# Mutating a nanobody against a Natronomonas MarR family regulator

The starting design was a nanobody (VHH) set against a largely helical site on a MarR family transcriptional regulator from Natronomonas, possibly just one domain of it. Every structure and binding effect here was predicted by computation, not measured.

Target: MSTDDPVELGVQLLARLEHAELSLPELIDRIETVSTHPETTRAILEEAERRGHISRDGETVKPVSGQFLSFESEVVTRGGEFECRRCGASISTGYFMKLEAGEHGPFGSSCIRKVTGRE

Starting nanobody: QVQLQESGGGLVQPGGSLRLSCAASGSISSIYYAGWYRQAPGKQREPVAISLFESFILYAEPVKGRFTISRDNAQNKVYLQMNSLKPEDTAVYYCWLGAGSFSDASWGQGTQVTVSS

Structure prediction before any mutation:
């Protein structure tokens, strides 16, 4: 499954964000699309910061991304019956990010833009 | 579900200090997220101090350097020490605490803080 290494998947997600900054609640919102288990969330945060993918700036966190996700080549869509990993809504088209650690999804179209910062 | 009991609010003069307390049911070692939010009349509830685990603590810019969030693991309590209080700090302050996912966090009932001469 694409979640066999959720820490690596979460770190790779955080390395591809387009946001200029995120509040802590917004940051956790993105991480919880990978895992809602608190020890996994801790590991993602700590490793992403250790690798320099996020930095702390006052009351916010700034993603430090070298390469944004390409929606043309790194997002795939599939038809089916899904629940969006961000909001839990039933969706008939799932959007999946193709990260090196695996595919991350499904998302609805608005949620994948929100998670990545392309909104 | 975690039960939260806030205390320590009240009326204070500008420049004064208050210490808010939040008593949580259950072990403090199972609590992953803690925070304090505030809501002034006519405004949306906003974060004041957030502690993710013990390692990620951020403060809202207007309170940075004046407010400190802390925990007492032995007492299952979360605190907000508020120094150098200003009239702009007047609000209802809410304890917020998560023992599972962030979205499942519990809220206190709120305690009024009023900073006025």
């Amino acid at each position: 499954m694409s979640t066999d290494d959720p820490v690596e998947l979460g770190v790779q997600l955080l390395a591809r964000l387009e946001h200029a900054e995120l509040s802590l609640p917004e940051l956790i919102d993105r991480i919880e699309t990978v895992s809602t288990h608190p020890e996994t969330t801790r590991a993602i945060l700590e490793e992403a910061e250790r690798r320099g993918h996020i930095s702390r700036d006052g009351e916010t966190v700034k993603p430090v991304s070298g390469q944004f996700l390409s929606f043309e080549s790194e997002v795939v869509t599939r038809g089916g019956e899904f629940e969006c990993r961000r909001c839990g809504a039933s969706i008939s088209t799932g959007y999946f990010m193709k990260l090196e650690a695996g595919e991350h999804g499904p998302f609805g179209s608005s949620c994948i833009r929100k998670v990545t910062g392309r909104e | 579900q975690v039960q939260l009991q806030e205390s320590g609010g009240g009326l204070v003069q500008p420049g004064g200090s208050l210490r808010l307390s939040c008593a949580a049911s259950g072990s403090i070692s199972s609590i992953y997220y803690a925070g304090w939010y505030r809501q002034a009349p006519g405004k949306q509830r906003e974060p004041v101090a957030i502690s993710l685990f013990e390692s990620f603590i951020l403060y809202a810019e207007p309170v940075k350097g004046r407010f400190t969030i802390s925990r007492d693991n032995a007492q299952n309590k979360v605190y907000l020490q508020m120094n150098s209080l200003k009239p702009e700090d007047t609000a209802v302050y809410y304890c917020w605490l998560g023992a599972g996912s962030f979205s499942d966090a519990s809220w206190g009932q709120g305690t009024q803080v009023t900073v006025s001469s």

Numbering is sequential along each chain, not by an antibody scheme. CDR2 made most of the contacts: Ile50, Leu52 and Leu58 gathered around target Leu24, while Phe53 and Phe56 both reached target Leu45. In CDR1, Tyr32 rested on target Pro38, and in CDR3, Phe102 lay against target Pro25 and Ile28.

## Step 1: I50L and L52V

This pair performed about like the starting design in silico, so it was not kept. Binder Leu50 held target Leu24 but lost Pro25, while Val52 retained target Leu24 and Ile28 and added Leu45. This hydrophobic patch seemed to tolerate reshuffled aliphatic side chains.

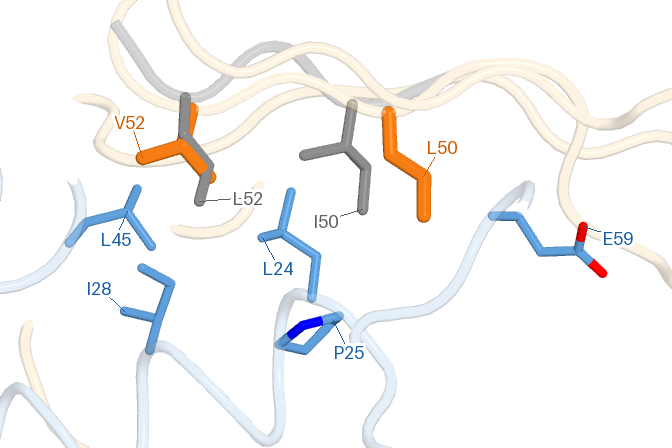
I50L and L52V near target Leu24, Pro25, Ile28 and Leu45, with old side chains gray, new ones orange and target residues blue. Only one of the repeated predictions is pictured each time, with dashes for its possible hydrogen bonds; the text counts only contacts that most of the models share.

## Step 2: F56L

F56L was expected to make little difference, and the start remained the current lead. The CDR2 phenylalanine had packed against target Leu45, Glu49 and Arg56, whereas leucine only grazed target Leu24, Leu45 and Arg56. New hydrogen bonds from binder Ser103 to target Glu32 may have compensated.

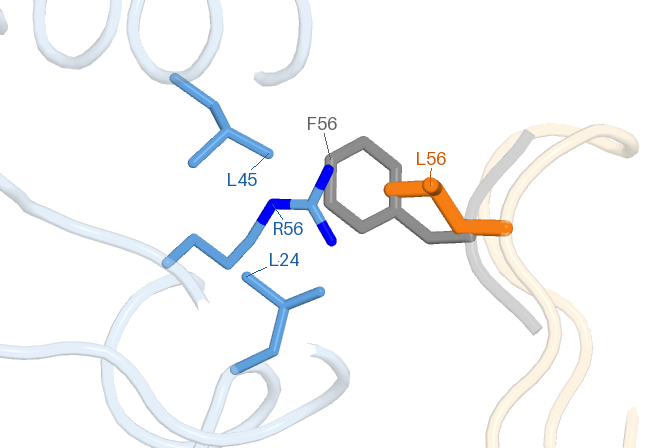
F56L near target Leu24, Leu45 and Arg56, with the old binder laid onto the new pose.

## Step 3: E54R and F102Y

Together these underperformed badly in silico, with no reliable placement on the target. Binder Glu54 had made no steady contact, while Phe102 had covered target Pro25 and Ile28. Either the charge reversal in CDR2 or a hydroxyl beside that nonpolar patch could have been responsible.

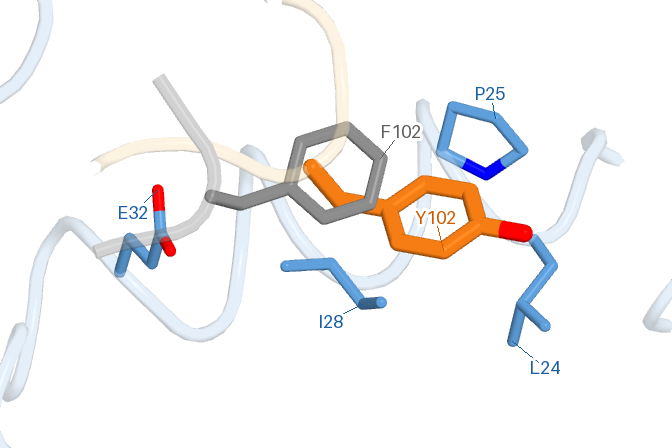
F102Y near target Leu24, Pro25, Ile28 and Glu32.

## Step 4: F53I and S103V

These mutations were expected to hurt, and the binder's position became uncertain. Its Phe53 had spanned target Pro38, Thr41, Arg42 and Leu45, a stretch that isoleucine might struggle to cover. Binder Ser103 had only brushed target Glu32, but its replacement could also have mattered.

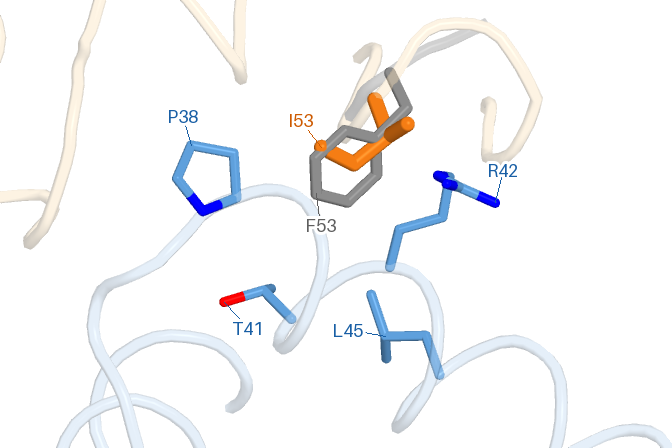
F53I near target Pro38, Thr41, Arg42 and Leu45.

## Step 5: L58Q

L58Q outperformed the start in silico and became the current lead. The CDR2 leucine had packed against target Leu24, Glu59 and Thr60. Glutamine touched target Ser23, Leu24 and Glu59 and hydrogen-bonded to the backbone of the last two, suggesting that accessible backbone here suited a polar partner. Binder Ser103 also gained hydrogen bonds to target Glu32.

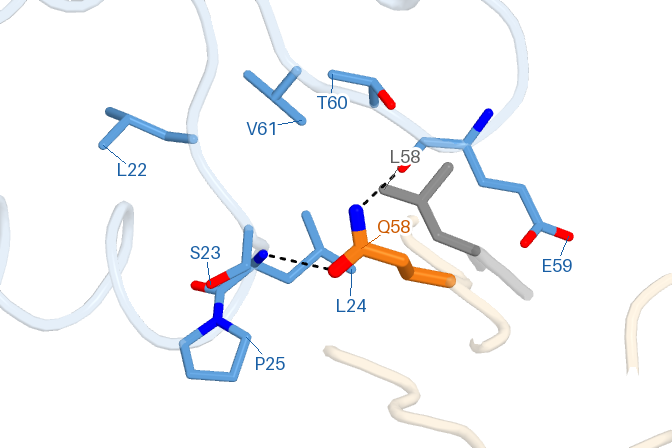
L58Q near target Ser23, Leu24, Glu59 and Thr60.

## Step 6: I50W

Tryptophan at binder position 50 was expected to hurt. Isoleucine had nestled against target Leu24 and Pro25, but the larger ring hardly reached Leu24. The pose shifted and binder Gln58 lost its hydrogen bond to target Leu24, so the ring was probably too bulky.

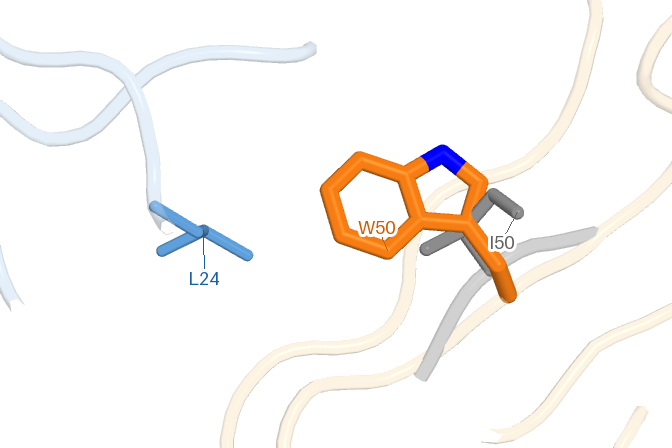
I50W near target Leu24, with the old binder laid onto the new pose.

## Step 7: I57V and F102D

The combination underperformed by a wide margin in silico and gave no trustworthy pose. Binder Ile57 had been peripheral, skimming target Leu24 and Glu59. Aspartate at binder 102 would put negative charge near target Ile28 and the acidic Glu32, a plausible cause that was not tested alone.

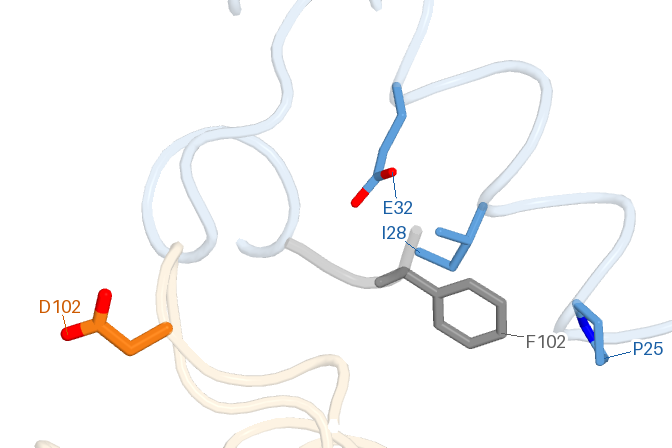
F102D near target Pro25, Ile28 and Glu32, with the variant laid onto the earlier design's pose.

## Step 8: Q58S and S103R

These two were expected to help, and both entered the current lead. Binder Ser58 still touched target Leu24 and Glu59, though without glutamine's hydrogen bonds. In CDR3, Arg103 kept a backbone hydrogen bond to target Glu32, formed a salt bridge with it and reached target Thr36. A long, basic side chain made sense beside that acid, but the credit could not be divided.

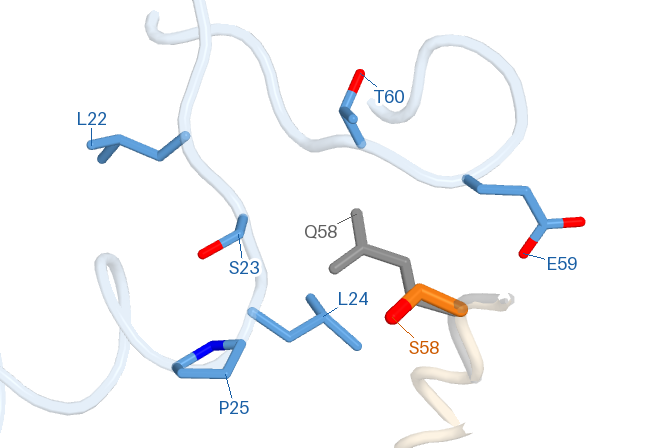
Q58S near target Ser23, Leu24, Pro25 and Glu59.

## Step 9: L52F and S101L

In silico, this variant underperformed the current lead heavily. Binder Phe52 extended leucine's contact with target Leu24 to Pro25 and Ile28, and Leu101 added target Glu32 to serine's contact with Thr36. However, binder Ile50 lost target Leu24, and Arg103 lost its packing and backbone hydrogen bond with target Glu32. The added bulk may have displaced these neighbours.

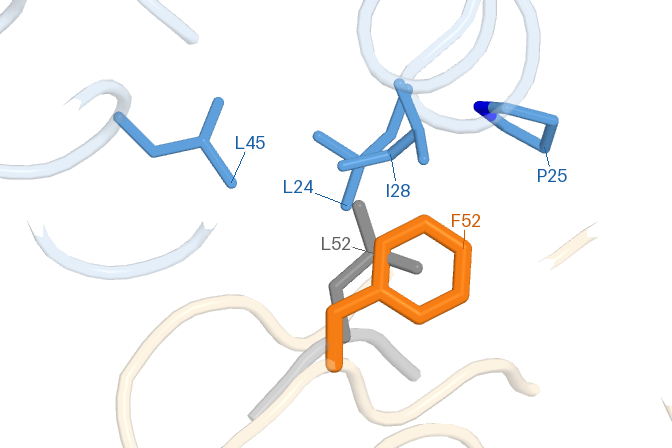
L52F near target Leu24, Pro25, Ile28 and Leu45.

## Step 10: S55E and S101Y

This pair was expected to hurt considerably. Binder Glu55 traded serine's backbone hydrogen bond to target Arg56 for a salt bridge with Arg42, but sat close to the like-charged target Glu46. Binder Tyr101 touched target Thr36, as serine had. Repulsion may have contributed, as may the loosened packing of binder Ile50, Phe53 and Phe56.

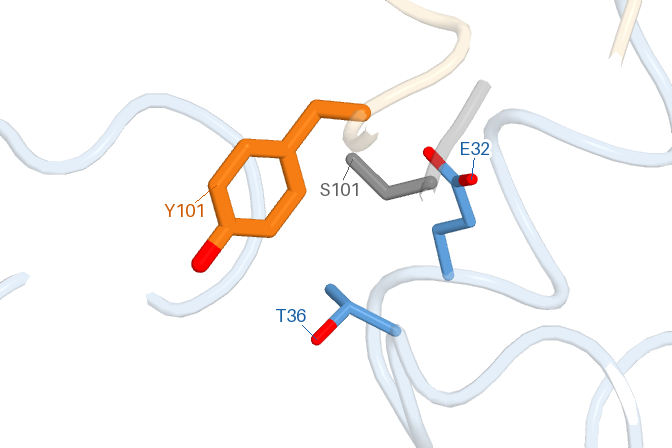
S101Y near target Glu32 and Thr36.

## Step 11: S58L

Restoring leucine at binder position 58 underperformed in silico. It added target Arg56 and Thr60 to serine's contacts, yet binder Phe56 lost target Leu24 and Arg103 lost its backbone hydrogen bond to target Glu32. With step 5, this suggested that polarity mattered more here than extra packing.

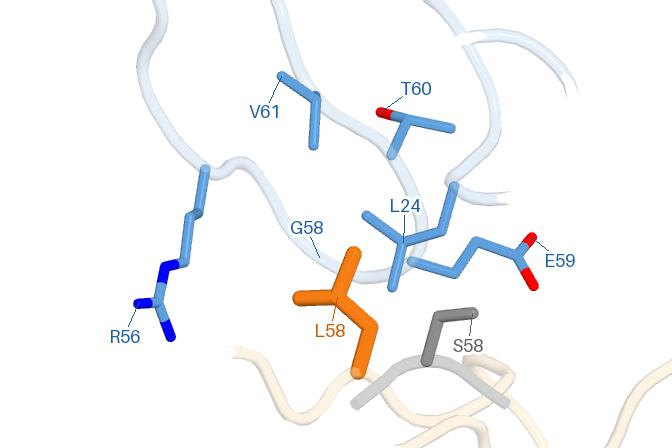
S58L near target Leu24, Arg56, Glu59 and Thr60.

## Step 12: Y32K and S101N

Y32K with S101N was expected to hurt substantially. Binder Lys32 kept tyrosine's contact with target Pro38, hydrogen-bonded to target Thr36 and Thr41, and formed a salt bridge with target Glu32. Binder Arg103 lost its hold on that same glutamate, so the two cations may have competed. Meanwhile, binder Asn101 made only glancing contact with target Thr36, where serine had packed.

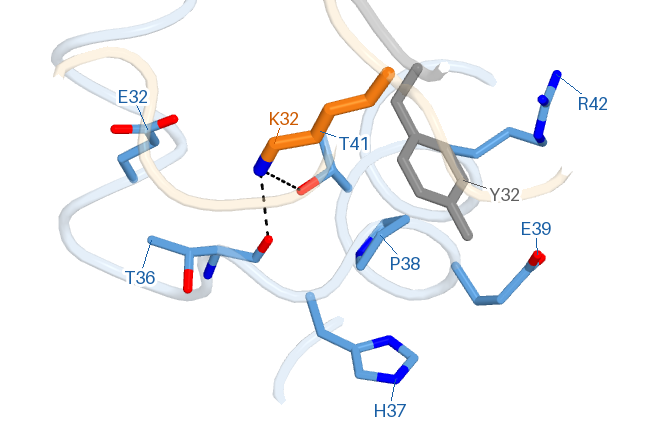
Y32K near target Glu32, Thr36, Pro38 and Thr41.

## Step 13: Y32R and F56I

The double mutant underperformed severely in silico, with no dependable pose. It removed binder Tyr32 from target Pro38 and binder Phe56 from target Leu24, Leu45 and Arg56. Since leucine had been tolerated at binder 56, the new cation or isoleucine's branching seemed likelier causes than losing that ring.

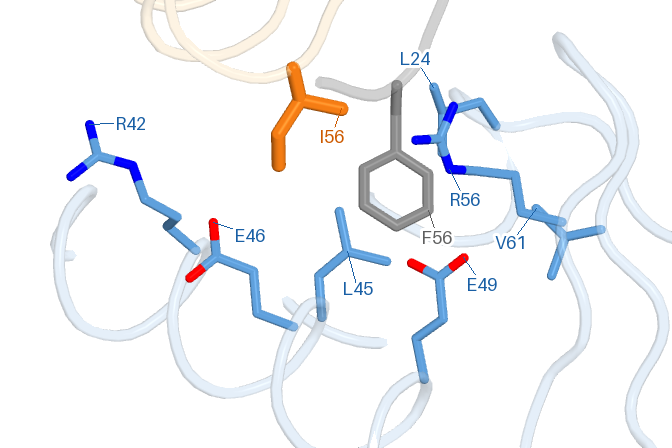
F56I near target Leu24, Leu45, Glu49 and Arg56.

## Step 14: F56Y and F102V

These mutations were expected to hurt. Binder Tyr56 gained a hydrogen bond to target Glu49 but left Leu24. Binder Val102 kept target Ile28 and exchanged Pro25 for Asp29 and Glu32, while its neighbours Ser101 and Arg103 slipped off target Thr36. The contacts did not single out a cause.

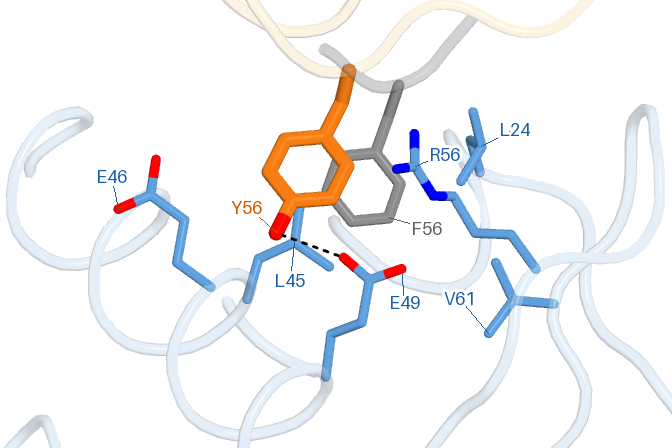
F56Y near target Leu24, Leu45, Glu46, Glu49 and Arg56.

## Step 15: R103K

Lysine roughly matched arginine in silico, leaving the current lead unchanged. Binder Lys103 kept the backbone hydrogen bond to target Glu32 but lost the salt bridge and the packing against target Glu32 and Thr36. That salt bridge therefore looked dispensable.

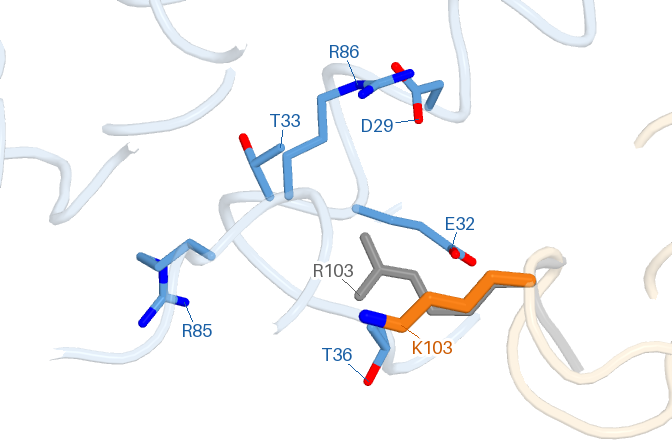
R103K near target Asp29, Glu32, Thr33 and Thr36.

## Step 16: Y33H and F102A

This variant outperformed the current lead in silico and replaced it. In CDR1, Tyr33 had lightly touched target Ile28, Glu32, Pro38 and Thr41, whereas histidine brushed only Glu32. Binder Ala102 gave up target Pro25 but kept Ile28 and the backbone hydrogen bond to Glu32. Binder Phe56 regained target Glu49, and Arg103 lost its salt bridge. Smaller side chains may have eased the fit, though the contacts alone did not explain the gain.

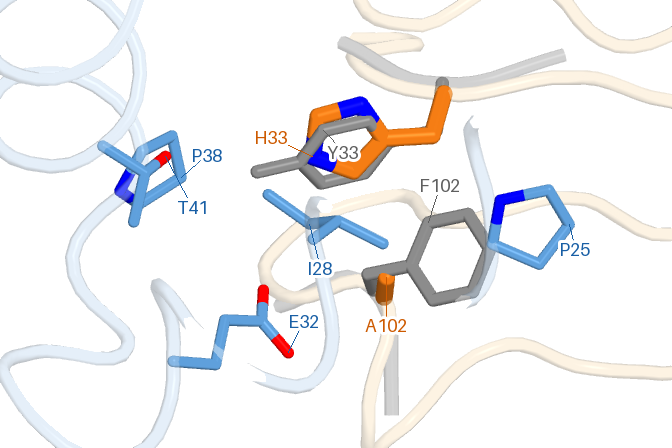
Y33H and F102A near target Pro25, Ile28, Glu32 and Pro38.

## Step 17: Y59G and R103S

These were expected to hurt greatly, and no convincing pose emerged. Binder Tyr59 had packed and hydrogen-bonded against target Glu59, while Arg103 had engaged target Glu32, Thr36 and the Arg85 backbone. Both ends of the interface lost a side chain in contact, and glycine may also have loosened CDR2.

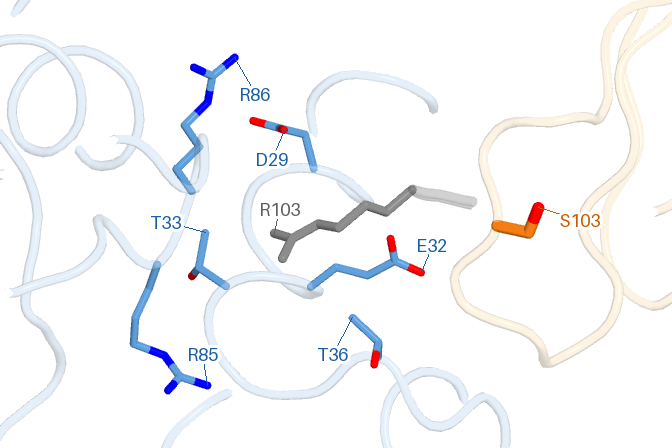
R103S near target Glu32, Thr36 and Arg85, with the variant laid onto the earlier design's pose.

## Step 18: G100F

On its own, G100F underperformed drastically in silico, leaving the binder without a reliable position. Glycine had just skirted target Pro38. There may have been no room for a ring, or CDR3 may have needed glycine's backbone freedom.

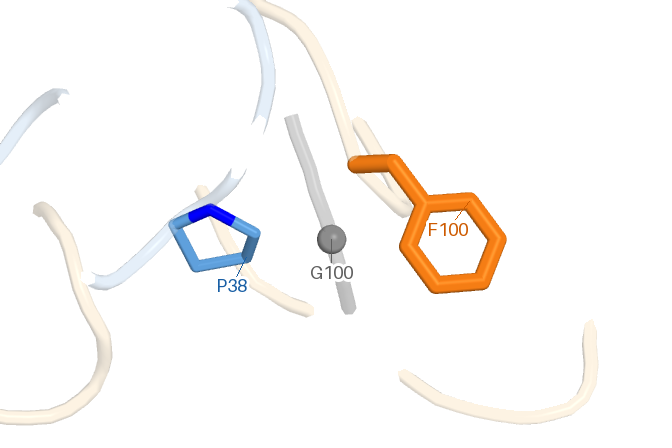
G100F near target Pro38.

## What the predictions favor

The best design came from step 16 and carried Y33H, L58S, F102A and S103R. It far outperformed the start in silico, although its predicted interface was only moderately confident.

Final nanobody: QVQLQESGGGLVQPGGSLRLSCAASGSISSIYHAGWYRQAPGKQREPVAISLFESFISYAEPVKGRFTISRDNAQNKVYLQMNSLKPEDTAVYYCWLGAGSARDASWGQGTQVTVSS

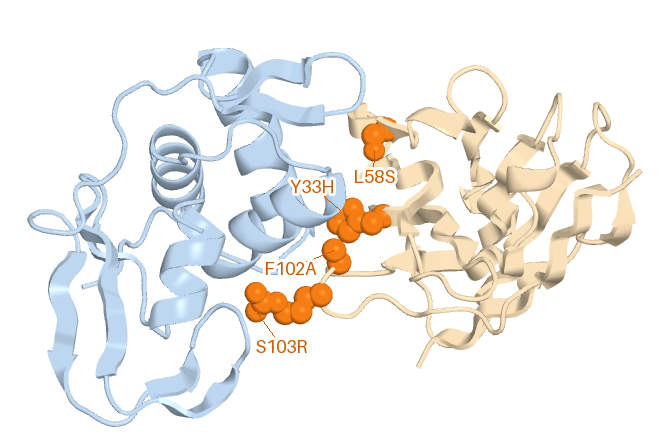
The final complex, with the target pale blue, the binder pale orange and side chains that differ from the start as orange spheres.

The predictions favored a hydrophobic CDR2 core: medium aliphatic side chains at binder 50 and 52 against target Leu24, Pro25 and Ile28, with Phe53 and Phe56 (or leucine at 56) around target Leu45. Beside target Glu59, they preferred polar serine or glutamine to leucine at binder 58, and the best design retained Tyr59.

Around target Glu32, the favored CDR3 had small residues at 100 to 102, backbone hydrogen bonds to the glutamate, and arginine at 103, where lysine had also served. Binder Tyr32 stayed on target Pro38.

The clearest things to avoid were large rings at binder 50 and 100 and leucine at 58. Cations at binder 32, larger residues at 101 and acids at 55 or 102 also looked unfavorable, but were tested only in pairs.